Client: The target is an MmcQ/YjbR family DNA-binding protein from Stomatobaculum longum, and the binder is a nanobody.
Target sequence: MTRQELFVLAQQKYGTAPEYPWQDDNAVLRRKDNEKWYAVVLKVAASKLGLTETGEIELLNVKCDPVLLASLRTQAGYFPAYHMNKEKWLSVCLGAPALDAAIADLLALSYELTGPKKRG
Starting nanobody sequence: QVKLQESGGGLVQPGGSLRLSCASSVPISIFFNLGWYRQAPGKQRELVAGINFNGNTNYADSVKGRFTISRDDAKNTVFLQMNSLTTEDTAVYYCNAVALGDDGTVTYWGQGTQVTVSS

Modelled complex:
């Protein structure tokens, strides 16, 4: 899933567009109702992730529950959250079609976790 | 608690140089952005130079080619090398750091250091 495909998905599902608060290509997806971030898209030098390849990799940071975090963050294409709380957030690589379904599920989970509490 | 402490300001003649330092009480690798701002009397605070987590730098047009931002993660310090100073560079210079939190950014400021360029 590319960043553009992710942004189309977010617009379709949640009616939100990317924001660029740092005057670069690093982007935020924010809930309309409470303004909380539910996704952050970062361009990160591959060397910062411990990889041997050159250039930049696009990461999607999403909020995730502790059990799923522990399971995923050691698998291929996942990392401990880059520049965010590693106990609450997870990084997943963009650009790999094999991760499309997982990314859609993780985005939906992050959206739910950042939402207002439901009445009970 | 995050604390930022600037040093290296002072009085310098036009054409001179100064090197500002900003020491952080925590590792600077945790910050998404680091930077220097300045505020001259009667003016608004303005960005001078920034450096992000990837090492990418940006500069105000008025300082390009004269000022250089750098970071030394081992020393938890950000630097601003200021060359070819003019009276227009007279200001209080502030260190700035931005971290990402759960719901947005957290911004930290130093107390500032005075730079005065006067003949």
């Amino acid at each position: 899933m590319t960043r553009q495909e992710l942004f189309v998905l977010a617009q379709q599902k949640y009616g939100t567009a990317p924001e660029y608060p740092w005057q670069d290509d690093n982007a935020v997806l924010r809930r309309k109702d409470n303004e909380k971030w539910y996704a952050v898209v970062l361009k990160v030098a591959a060397s910062k992730l411990g990889l041997t390849e050159t250039g930049e990799i696009e990461l999607l940071n999403v909020k995730c529950d502790p059990v799923l975090l522990a399971s995923l963050r050691t698998q291929a294409g996942y990392f401990p959250a880059y520049h965010m709380n590693k106990e609450k957030w997870l990084s997943v690589c963009l650009g790999a079609p094999a991760l499309d379904a997982a990314i859609a599920d993780l985005l939906a989970l992050s959206y739910e976790l950042t939402g207002p509490k439901k009445r009970g | 608690q995050v604390k930022l402490q600037e040093s290296g300001g002072g009085l310098v003649q036009p054409g001179g140089s100064l090197r500002l330092s900003c020491a952080s009480s925590v590792p600077i690798s945790i910050f998404f952005n680091l930077g220097w701002y300045r505020q001259a009397p009667g003016k608004q605070r303005e960005l001078v130079a920034g450096i992000n987590f990837n090492g990418n730098t940006n500069y105000a047009d008025s300082v390009k080619g004269r000022f250089t931002i750098s970071r030394d993660d081992a020393k938890n310090t950000v630097f601003l090398q200021m060359n070819s100073l003019t009276t227009e560079d007279t200001a209080v210079y502030y260190c700035n750091a931005v971290a990402l939190g759960d719901d947005g950014t957290v911004t930290y400021w130093g107390q500032g250091t005075q730079v005065t360029v006067s003949s």
The structures and the binding outcomes discussed here are all computed, and no measured affinity backs any of them. The first candidate is N54F/D103V, with one substitution in CDR2 and one in CDR3. How does it compare with the starting design?

Consultant: It comes out behind in the prediction, so the starting design remains the incumbent. There, the side chain of Asn54 hydrogen-bonds to the target's Glu56 and to the backbone of Lys43 and Ala45, while Asp103 lies against Lys36. The candidate's own placement is too uncertain to read new contacts from. A likely reason is lost polarity: Phe cannot make Asn's hydrogen bonds, and Val has no charge to offer a lysine. The two losses cannot be separated.

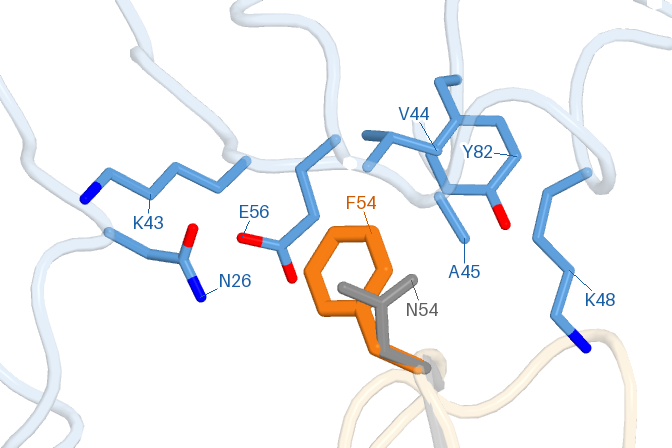
N54F laid onto the earlier design's pose, with the old side chain gray, the new one orange and the target's Asn26, Lys43, Val44, Ala45, Lys48, Glu56 and Tyr82 blue. In every panel, a dashed line is a polar contact in that particular model; the text counts only contacts that most of the models share.

Client: S29H/N33M changes two CDR1 residues of that same starting design. What happens?

Consultant: The modelled interface deteriorates, and the incumbent stays. Neither original residue does much: Ser29 only grazes the target's His83, and Asn33 only grazes Trp22. With His29 and Met33 the prediction gives no dependable picture of the contacts, so nothing visible explains the result.

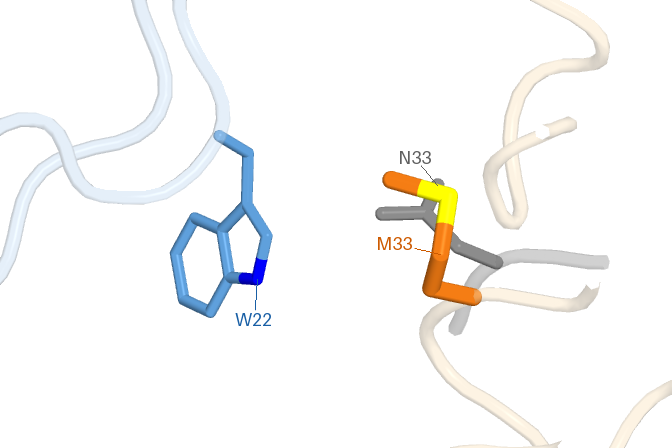
N33M beside the target's Trp22.

Client: N54L/L100F returns to position 54 and adds a CDR3 substitution. Does a smaller hydrophobic residue suit position 54?

Consultant: Not in this pairing, which is predicted to destabilize the complex; the incumbent is kept. Asn54 again gives up its hydrogen bonds to Glu56 and to the backbone of Lys43 and Ala45, and Leu, like Phe, cannot replace them. Leu100 starts out packed against the target's Trp22, Trp37 and Met84. Phe100 is also hydrophobic but bulkier, and its modelled position is not reliable enough to show whether it fits. Its share of the loss stays open.

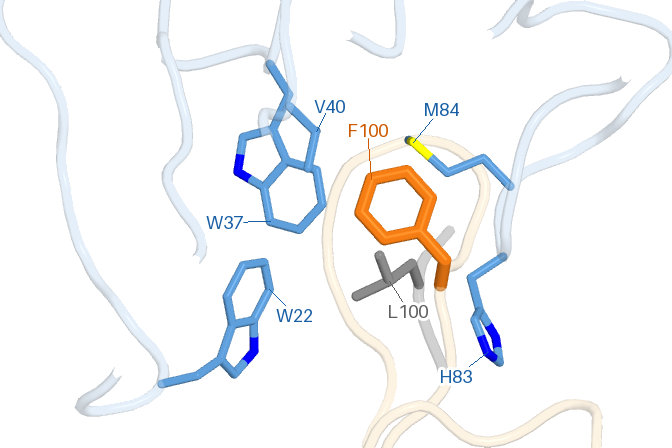
L100F laid onto the earlier design's pose, near the target's Trp22, Trp37, Val40, His83 and Met84.

Client: N33R/T105E puts a positive charge in CDR1 and a negative one in CDR3. What do they do?

Consultant: Together they are predicted to stabilize the complex, and this candidate becomes the incumbent. Asn33 had only a marginal contact with the target's Trp22, whereas Arg33 packs on that residue and hydrogen-bonds to its backbone. Thr105 packed on Trp22 and Trp37; Glu105 keeps the packing on Trp37 and hydrogen-bonds to Trp22. Asn54 loses its hydrogen bond to the backbone of Lys43. The gain probably reflects the longer, polar side chains, which can pair packing with hydrogen bonding, though the two are not tested apart.

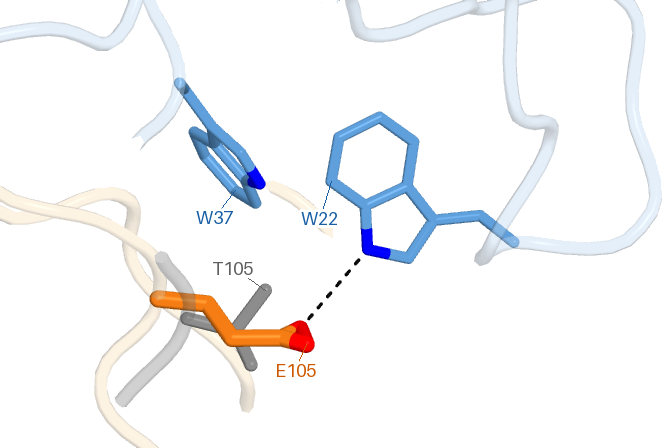
T105E beside the target's Trp22 and Trp37.

Client: On that new incumbent, F31Y/F53W swaps one aromatic residue for another in both CDR1 and CDR2. What is the verdict?

Consultant: It falls far behind in the prediction, and the incumbent holds. Phe31 only brushes the target's His83, but Phe53 packs on Asn26, Val44, Tyr82 and His83. No trustworthy arrangement emerges for Tyr31 or Trp53. Trp is larger than Phe, so crowding at position 53 is a possible cause, but the model does not show it.

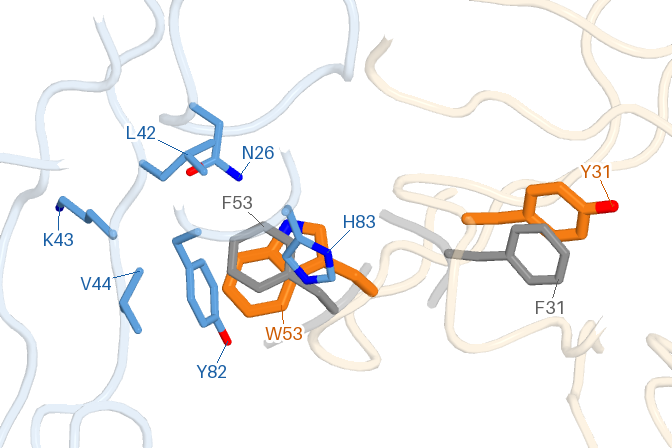
F53W and F31Y near the target's Asn26, Leu42, Lys43, Val44, Tyr82 and His83.

Client: I30V/N54D makes a small trim in CDR1 and gives position 54 a negative charge. Does the complex gain?

Consultant: No, it comes out behind, and the incumbent is retained. Val30 keeps the same slight contact with the target's His83 that Ile30 had. Asn54 packs on Val44 and hydrogen-bonds to Glu56 and the backbone of Ala45; Asp54 instead sits near Glu56 with a matching negative charge. Repulsion there is the likeliest reason. Phe53 also stops packing on Asn26 and Val44. Asp102 trades a hydrogen bond to Asn85 for one to Trp89, and Asp103 gains a salt bridge with Lys36, but these gains do not rescue the ranking.

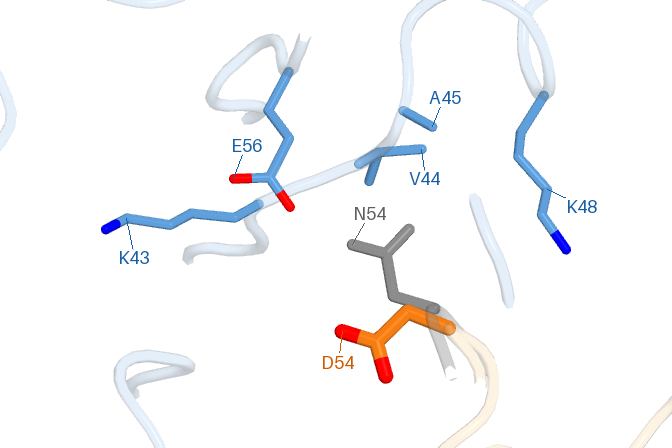
N54D near the target's Lys43, Val44, Ala45, Lys48 and Glu56.

Client: G104W/E105L places two larger hydrophobic residues side by side in CDR3. How do they fare?

Consultant: The modelled interface deteriorates badly, so the incumbent stands. Gly104 makes only a faint contact with the target's Trp37, while Glu105 packs on Trp37 and hydrogen-bonds to Trp22. Where the new side chains settle is unclear. Leu cannot supply Glu's hydrogen bond, and Trp is far bulkier than Gly, so either change could contribute.

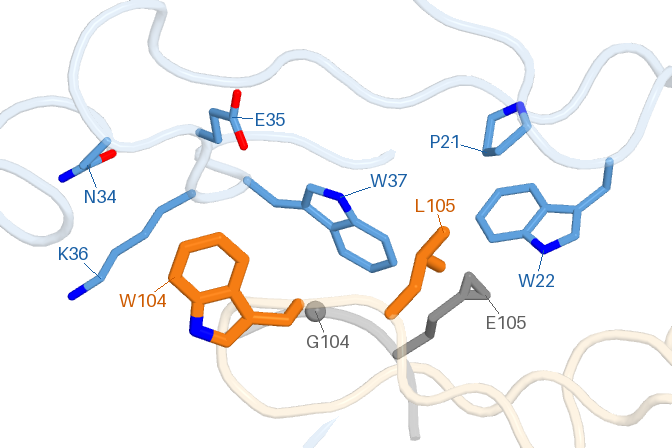
E105L and G104W near the target's Pro21, Trp22, Asn34, Glu35, Lys36 and Trp37.

Client: R33I/E105T revisits both positions changed in the incumbent. Thr105 is the original residue, but Ile33 is new. What follows?

Consultant: It is predicted to destabilize the complex strongly, and the incumbent keeps Arg33 and Glu105. Arg33 packs on the target's Trp22 and hydrogen-bonds to its backbone; Glu105 hydrogen-bonds to Trp22 and packs on Trp37. The contacts of the replacements cannot be resolved with confidence. Ile has no polar group with which to copy Arg's hydrogen bond, which probably hurts, but the effect of Thr105 is not isolated.

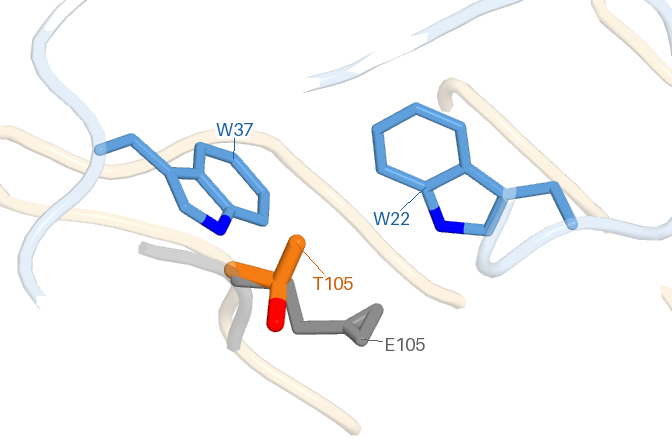
E105T laid onto the earlier design's pose, near the target's Trp22 and Trp37.

Client: V98T/D102E works on CDR3 and keeps a negative charge at position 102. Is the charge enough?

Consultant: Not in this combination, which comes out far behind; the incumbent is unchanged. Asp102 forms a salt bridge with the target's Lys88 and hydrogen-bonds to Asn85, while Val98 has only a light contact with Trp22. The candidate yields no firm interface to compare. Glu keeps the charge but is longer than Asp, so its size may matter. Thr98 may equally be to blame.

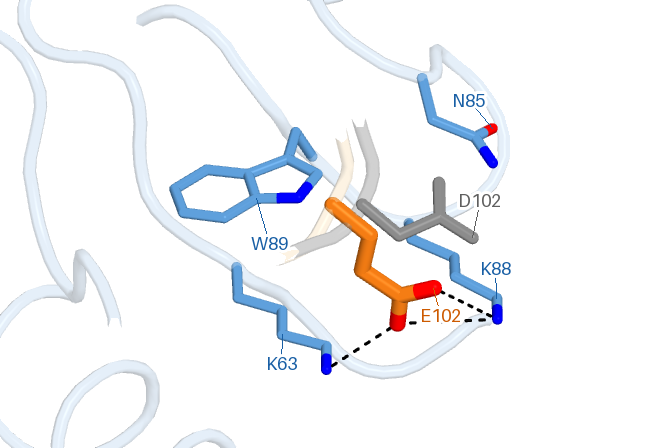
D102E near the target's Lys63, Asn85, Lys88 and Trp89.

Client: V98I/G104S makes two modest CDR3 substitutions. Do they register at all?

Consultant: Yes, the candidate comes out ahead and becomes the incumbent. Its contacts hardly explain why: Ile98 touches the target's Trp22 as lightly as Val98 did, and Ser104 meets Trp37 as lightly as Gly104 did. The benefit belongs to the pair, and its cause is unresolved.

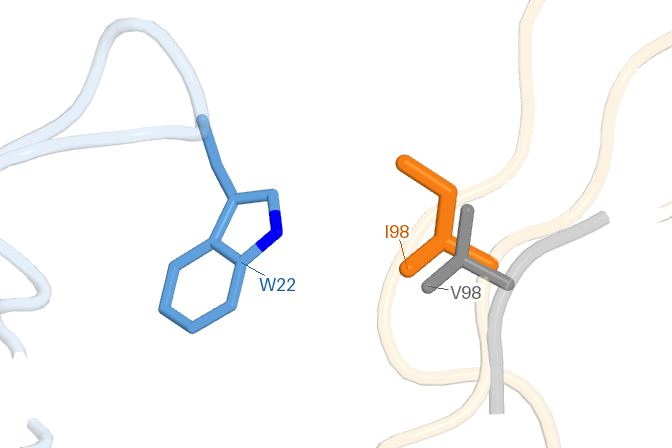
V98I beside the target's Trp22.

Client: F32H/F53T replaces two Phe residues, one in CDR1 and one in CDR2. What changes?

Consultant: The modelled interface gets worse, and the incumbent stays. Phe32 packs on the target's Trp22, Asn26, Leu42 and His83; His32 keeps only Trp22 and Asn26. Phe53 packs on Asn26, Val44, Tyr82 and His83; Thr53 keeps only His83. There are compensations: a backbone hydrogen bond from Ser29 to His83, a salt bridge between Arg33 and Asp24, and packing of Leu100 on Leu42. Arg33, however, loses its hydrogen bond to Gln23. The lost hydrophobic surface probably outweighs the gains.

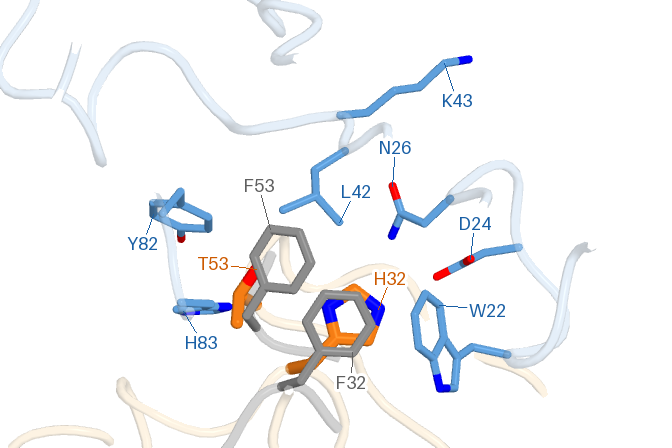
F53T and F32H near the target's Trp22, Asp24, Asn26, Leu42, Lys43, Tyr82 and His83.

Client: D103S/E105Y removes two negative charges from CDR3. Does the interface tolerate that?

Consultant: It is predicted to be far less stable, so both acids remain in the incumbent. Asp103 forms salt bridges with the target's Lys36 and Lys63. Ser103 still packs on Lys36, keeps the backbone hydrogen bond with Trp37 and adds a side-chain one to that residue's backbone, but it cannot form a salt bridge. Tyr105 stays packed on Trp37 yet loses Glu105's hydrogen bond to Trp22. Asp102 picks up Lys63 and Trp89, while Arg33 lets go of Gln23. Lost charge is a plausible reason, shared between two positions.

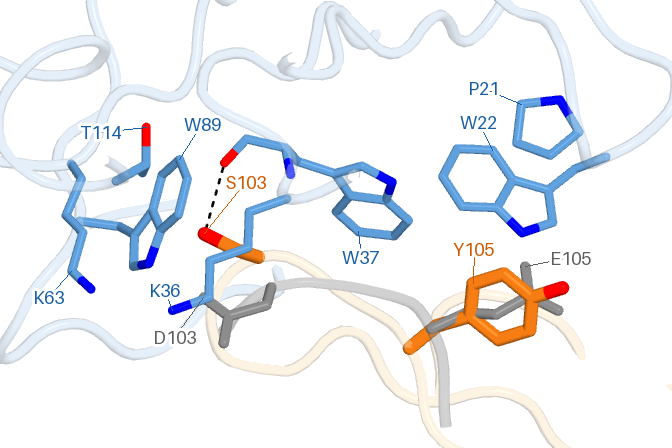
D103S and E105Y near the target's Pro21, Trp22, Lys36, Trp37, Lys63, Trp89 and Thr114.

Client: F31Q/F32I takes both neighbouring aromatics out of CDR1. What is the result?

Consultant: It drops far behind in the prediction, and the incumbent holds. Gln31 touches the target's His83 as slightly as Phe31 did. Ile32 keeps Trp22 and Leu42 but loses Asn26 and His83. In CDR2, Asn54 loses its packing on Val44 and its hydrogen bond to the backbone of Ala45, and Phe53 exchanges Val44 for Leu42. Ile30 gains a backbone hydrogen bond to His83. Ile is smaller than Phe and not aromatic, which may explain the weaker hold at position 32.

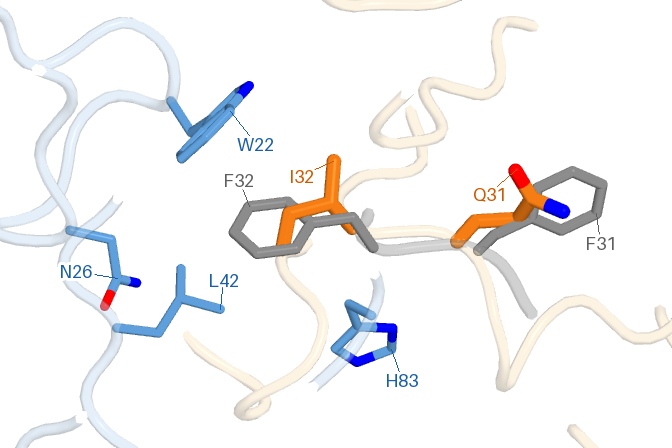
F32I and F31Q near the target's Trp22, Asn26, Leu42 and His83.

Client: R33D/N58S reverses the charge at position 33 and shortens a CDR2 side chain. How does that land?

Consultant: Very poorly: it is predicted to destabilize the complex by a wide margin, and the incumbent keeps Arg33. That Arg packs on the target's Trp22 and hydrogen-bonds to its backbone and to Gln23, whereas Asn58 merely skims Gln23. No clear binding arrangement appears for the candidate. Asp is shorter than Arg and opposite in charge, with the target's Asp24 nearby, so position 33 is a reasonable suspect, though not an isolated one.

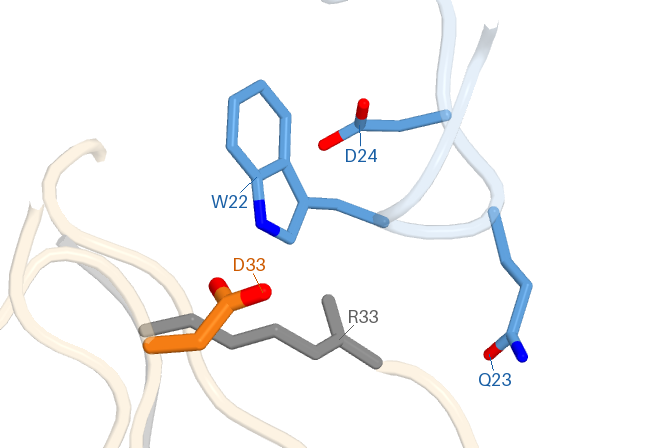
R33D near the target's Trp22, Gln23 and Asp24.

Client: N58F/T107H tries an aromatic residue at position 58 and a His late in CDR3. What does the prediction say?

Consultant: The modelled interface improves, and this candidate takes over as the incumbent. Phe58 packs on the target's Gln23, which Asn58 scarcely reached. Position 107 has no lasting target contact with either residue. Arg33 gives up its packing on Trp22. The larger surface of Phe58 is the likely source of the gain, but T107H is not tested separately.

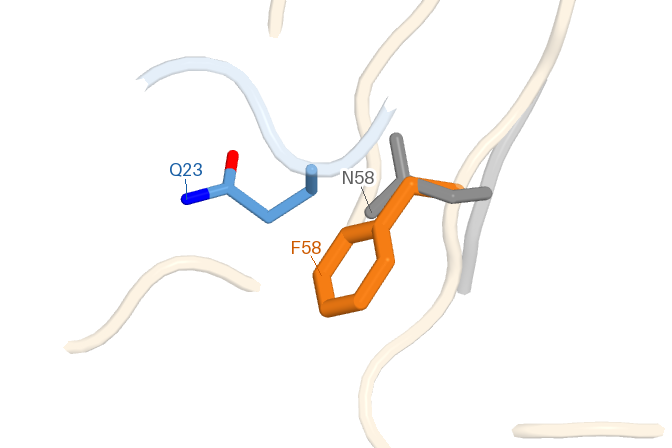
N58F beside the target's Gln23.

Client: G55D/V106I adds a negative charge in CDR2 and a slightly larger hydrophobic residue in CDR3. Does either find a partner?

Consultant: One does, and the candidate comes out ahead to become the incumbent. Gly55 had no stable contact, while Asp55 forms a salt bridge with the target's Lys48. Position 106 touches nothing consistently before or after. Phe53 loses its packing on Lys43. The new pairing of opposite charges probably helps, though V106I could contribute indirectly.

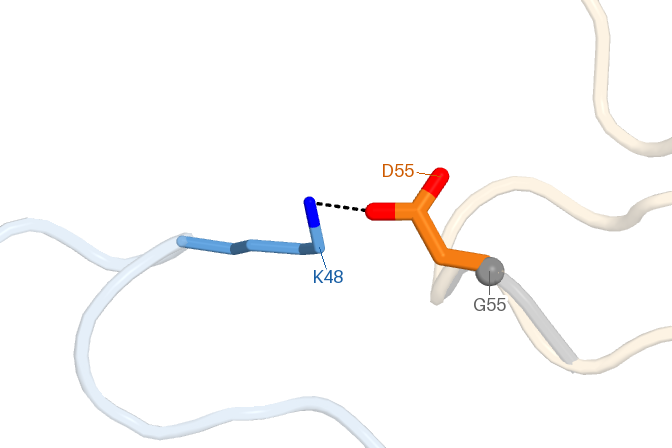
G55D beside the target's Lys48.

Client: F32L/D102V puts plain aliphatic residues at one CDR1 and one CDR3 position. What happens to the complex?

Consultant: It is predicted to lose much of its stability, and the incumbent remains. Phe32 packs on the target's Trp22, Asn26, Leu42 and His83; Asp102 has a salt bridge with Lys88 and a hydrogen bond to Trp89. The new contacts cannot be read reliably. Val has no charge for Lys88, and Leu lacks Phe's aromatic ring, so both may cost something.

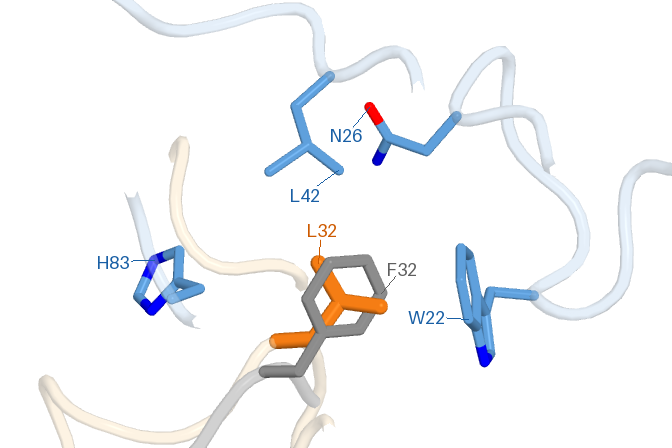
F32L near the target's Trp22, Asn26, Leu42 and His83.

Client: I98Y/S104L enlarges two CDR3 side chains. Does the extra size pay off?

Consultant: No, it comes out behind, and the incumbent is kept. Tyr98 does pack on the target's Trp22, where Ile98 only grazes it, and Asp103 adds packing on Trp37. Leu104 still contacts Trp37 only lightly. Elsewhere, Phe32 loses Asn26, Leu47 loses Gln23 and Glu105 loses its packing on Trp22. The added bulk may disturb its neighbours, so a local gain does not guarantee a better whole.

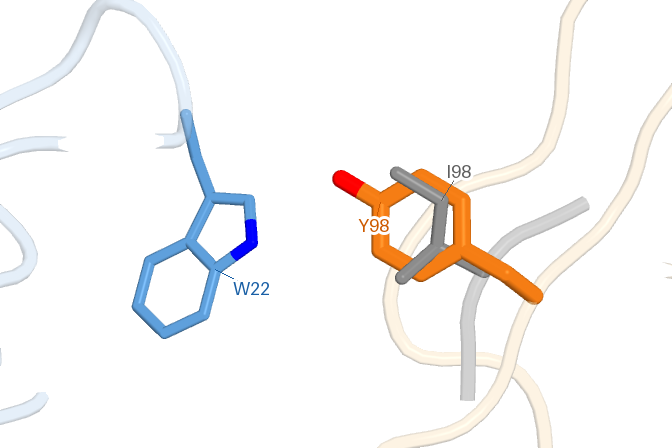
I98Y beside the target's Trp22.

Client: Which design stands at the end, and how far has it moved?

Consultant: The G55D/V106I candidate is the overall best, and it is predicted to be far better than the starting design. It carries N33R, G55D, N58F, V98I, G104S, T105E, V106I and T107H.
Final nanobody sequence: QVKLQESGGGLVQPGGSLRLSCASSVPISIFFRLGWYRQAPGKQRELVAGINFNDNTFYADSVKGRFTISRDDAKNTVFLQMNSLTTEDTAVYYCNAIALGDDSEIHYWGQGTQVTVSS

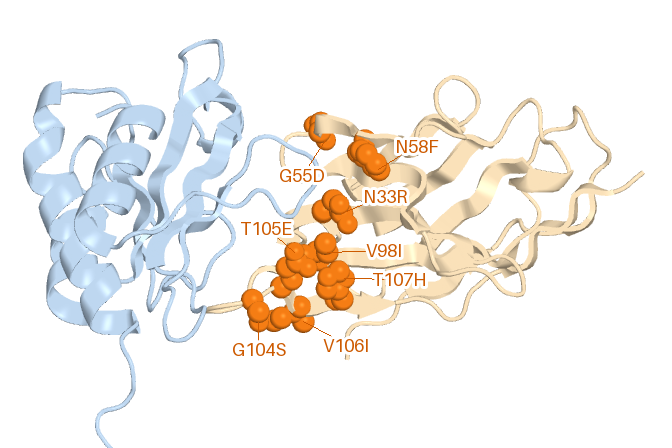
The whole final complex, with the target pale blue, the binder pale orange and the side chains that differ from the start shown as orange spheres.

Client: What, then, does this target want from a binder?

Consultant: The predictions favor Phe at positions 32 and 53, against the target's Trp22, Asn26, Leu42, Val44, Tyr82 and His83. Every replacement tried at either position falls behind, though always alongside another substitution. Position 54 favors a neutral, hydrogen-bonding Asn facing Glu56 and the backbone of Ala45; Phe, Leu and Asp all fare worse in their pairings.

The target's lysines favor acids: Asp55 for Lys48, Asp102 for Lys88 and Asp103 near Lys36. Charge alone may not suffice, since the candidate with Glu102 also fails. Around Trp22 and Trp37, the best design uses Arg33, Leu100 and Glu105, which combine packing with hydrogen bonds, while Phe58 covers Gln23.

What to avoid is an acid facing Glu56, the loss of charge opposite the lysines, and probably added bulk at positions 98 and 104, where modest residues do better. Because substitutions come in pairs, these remain leanings rather than proven single-residue effects.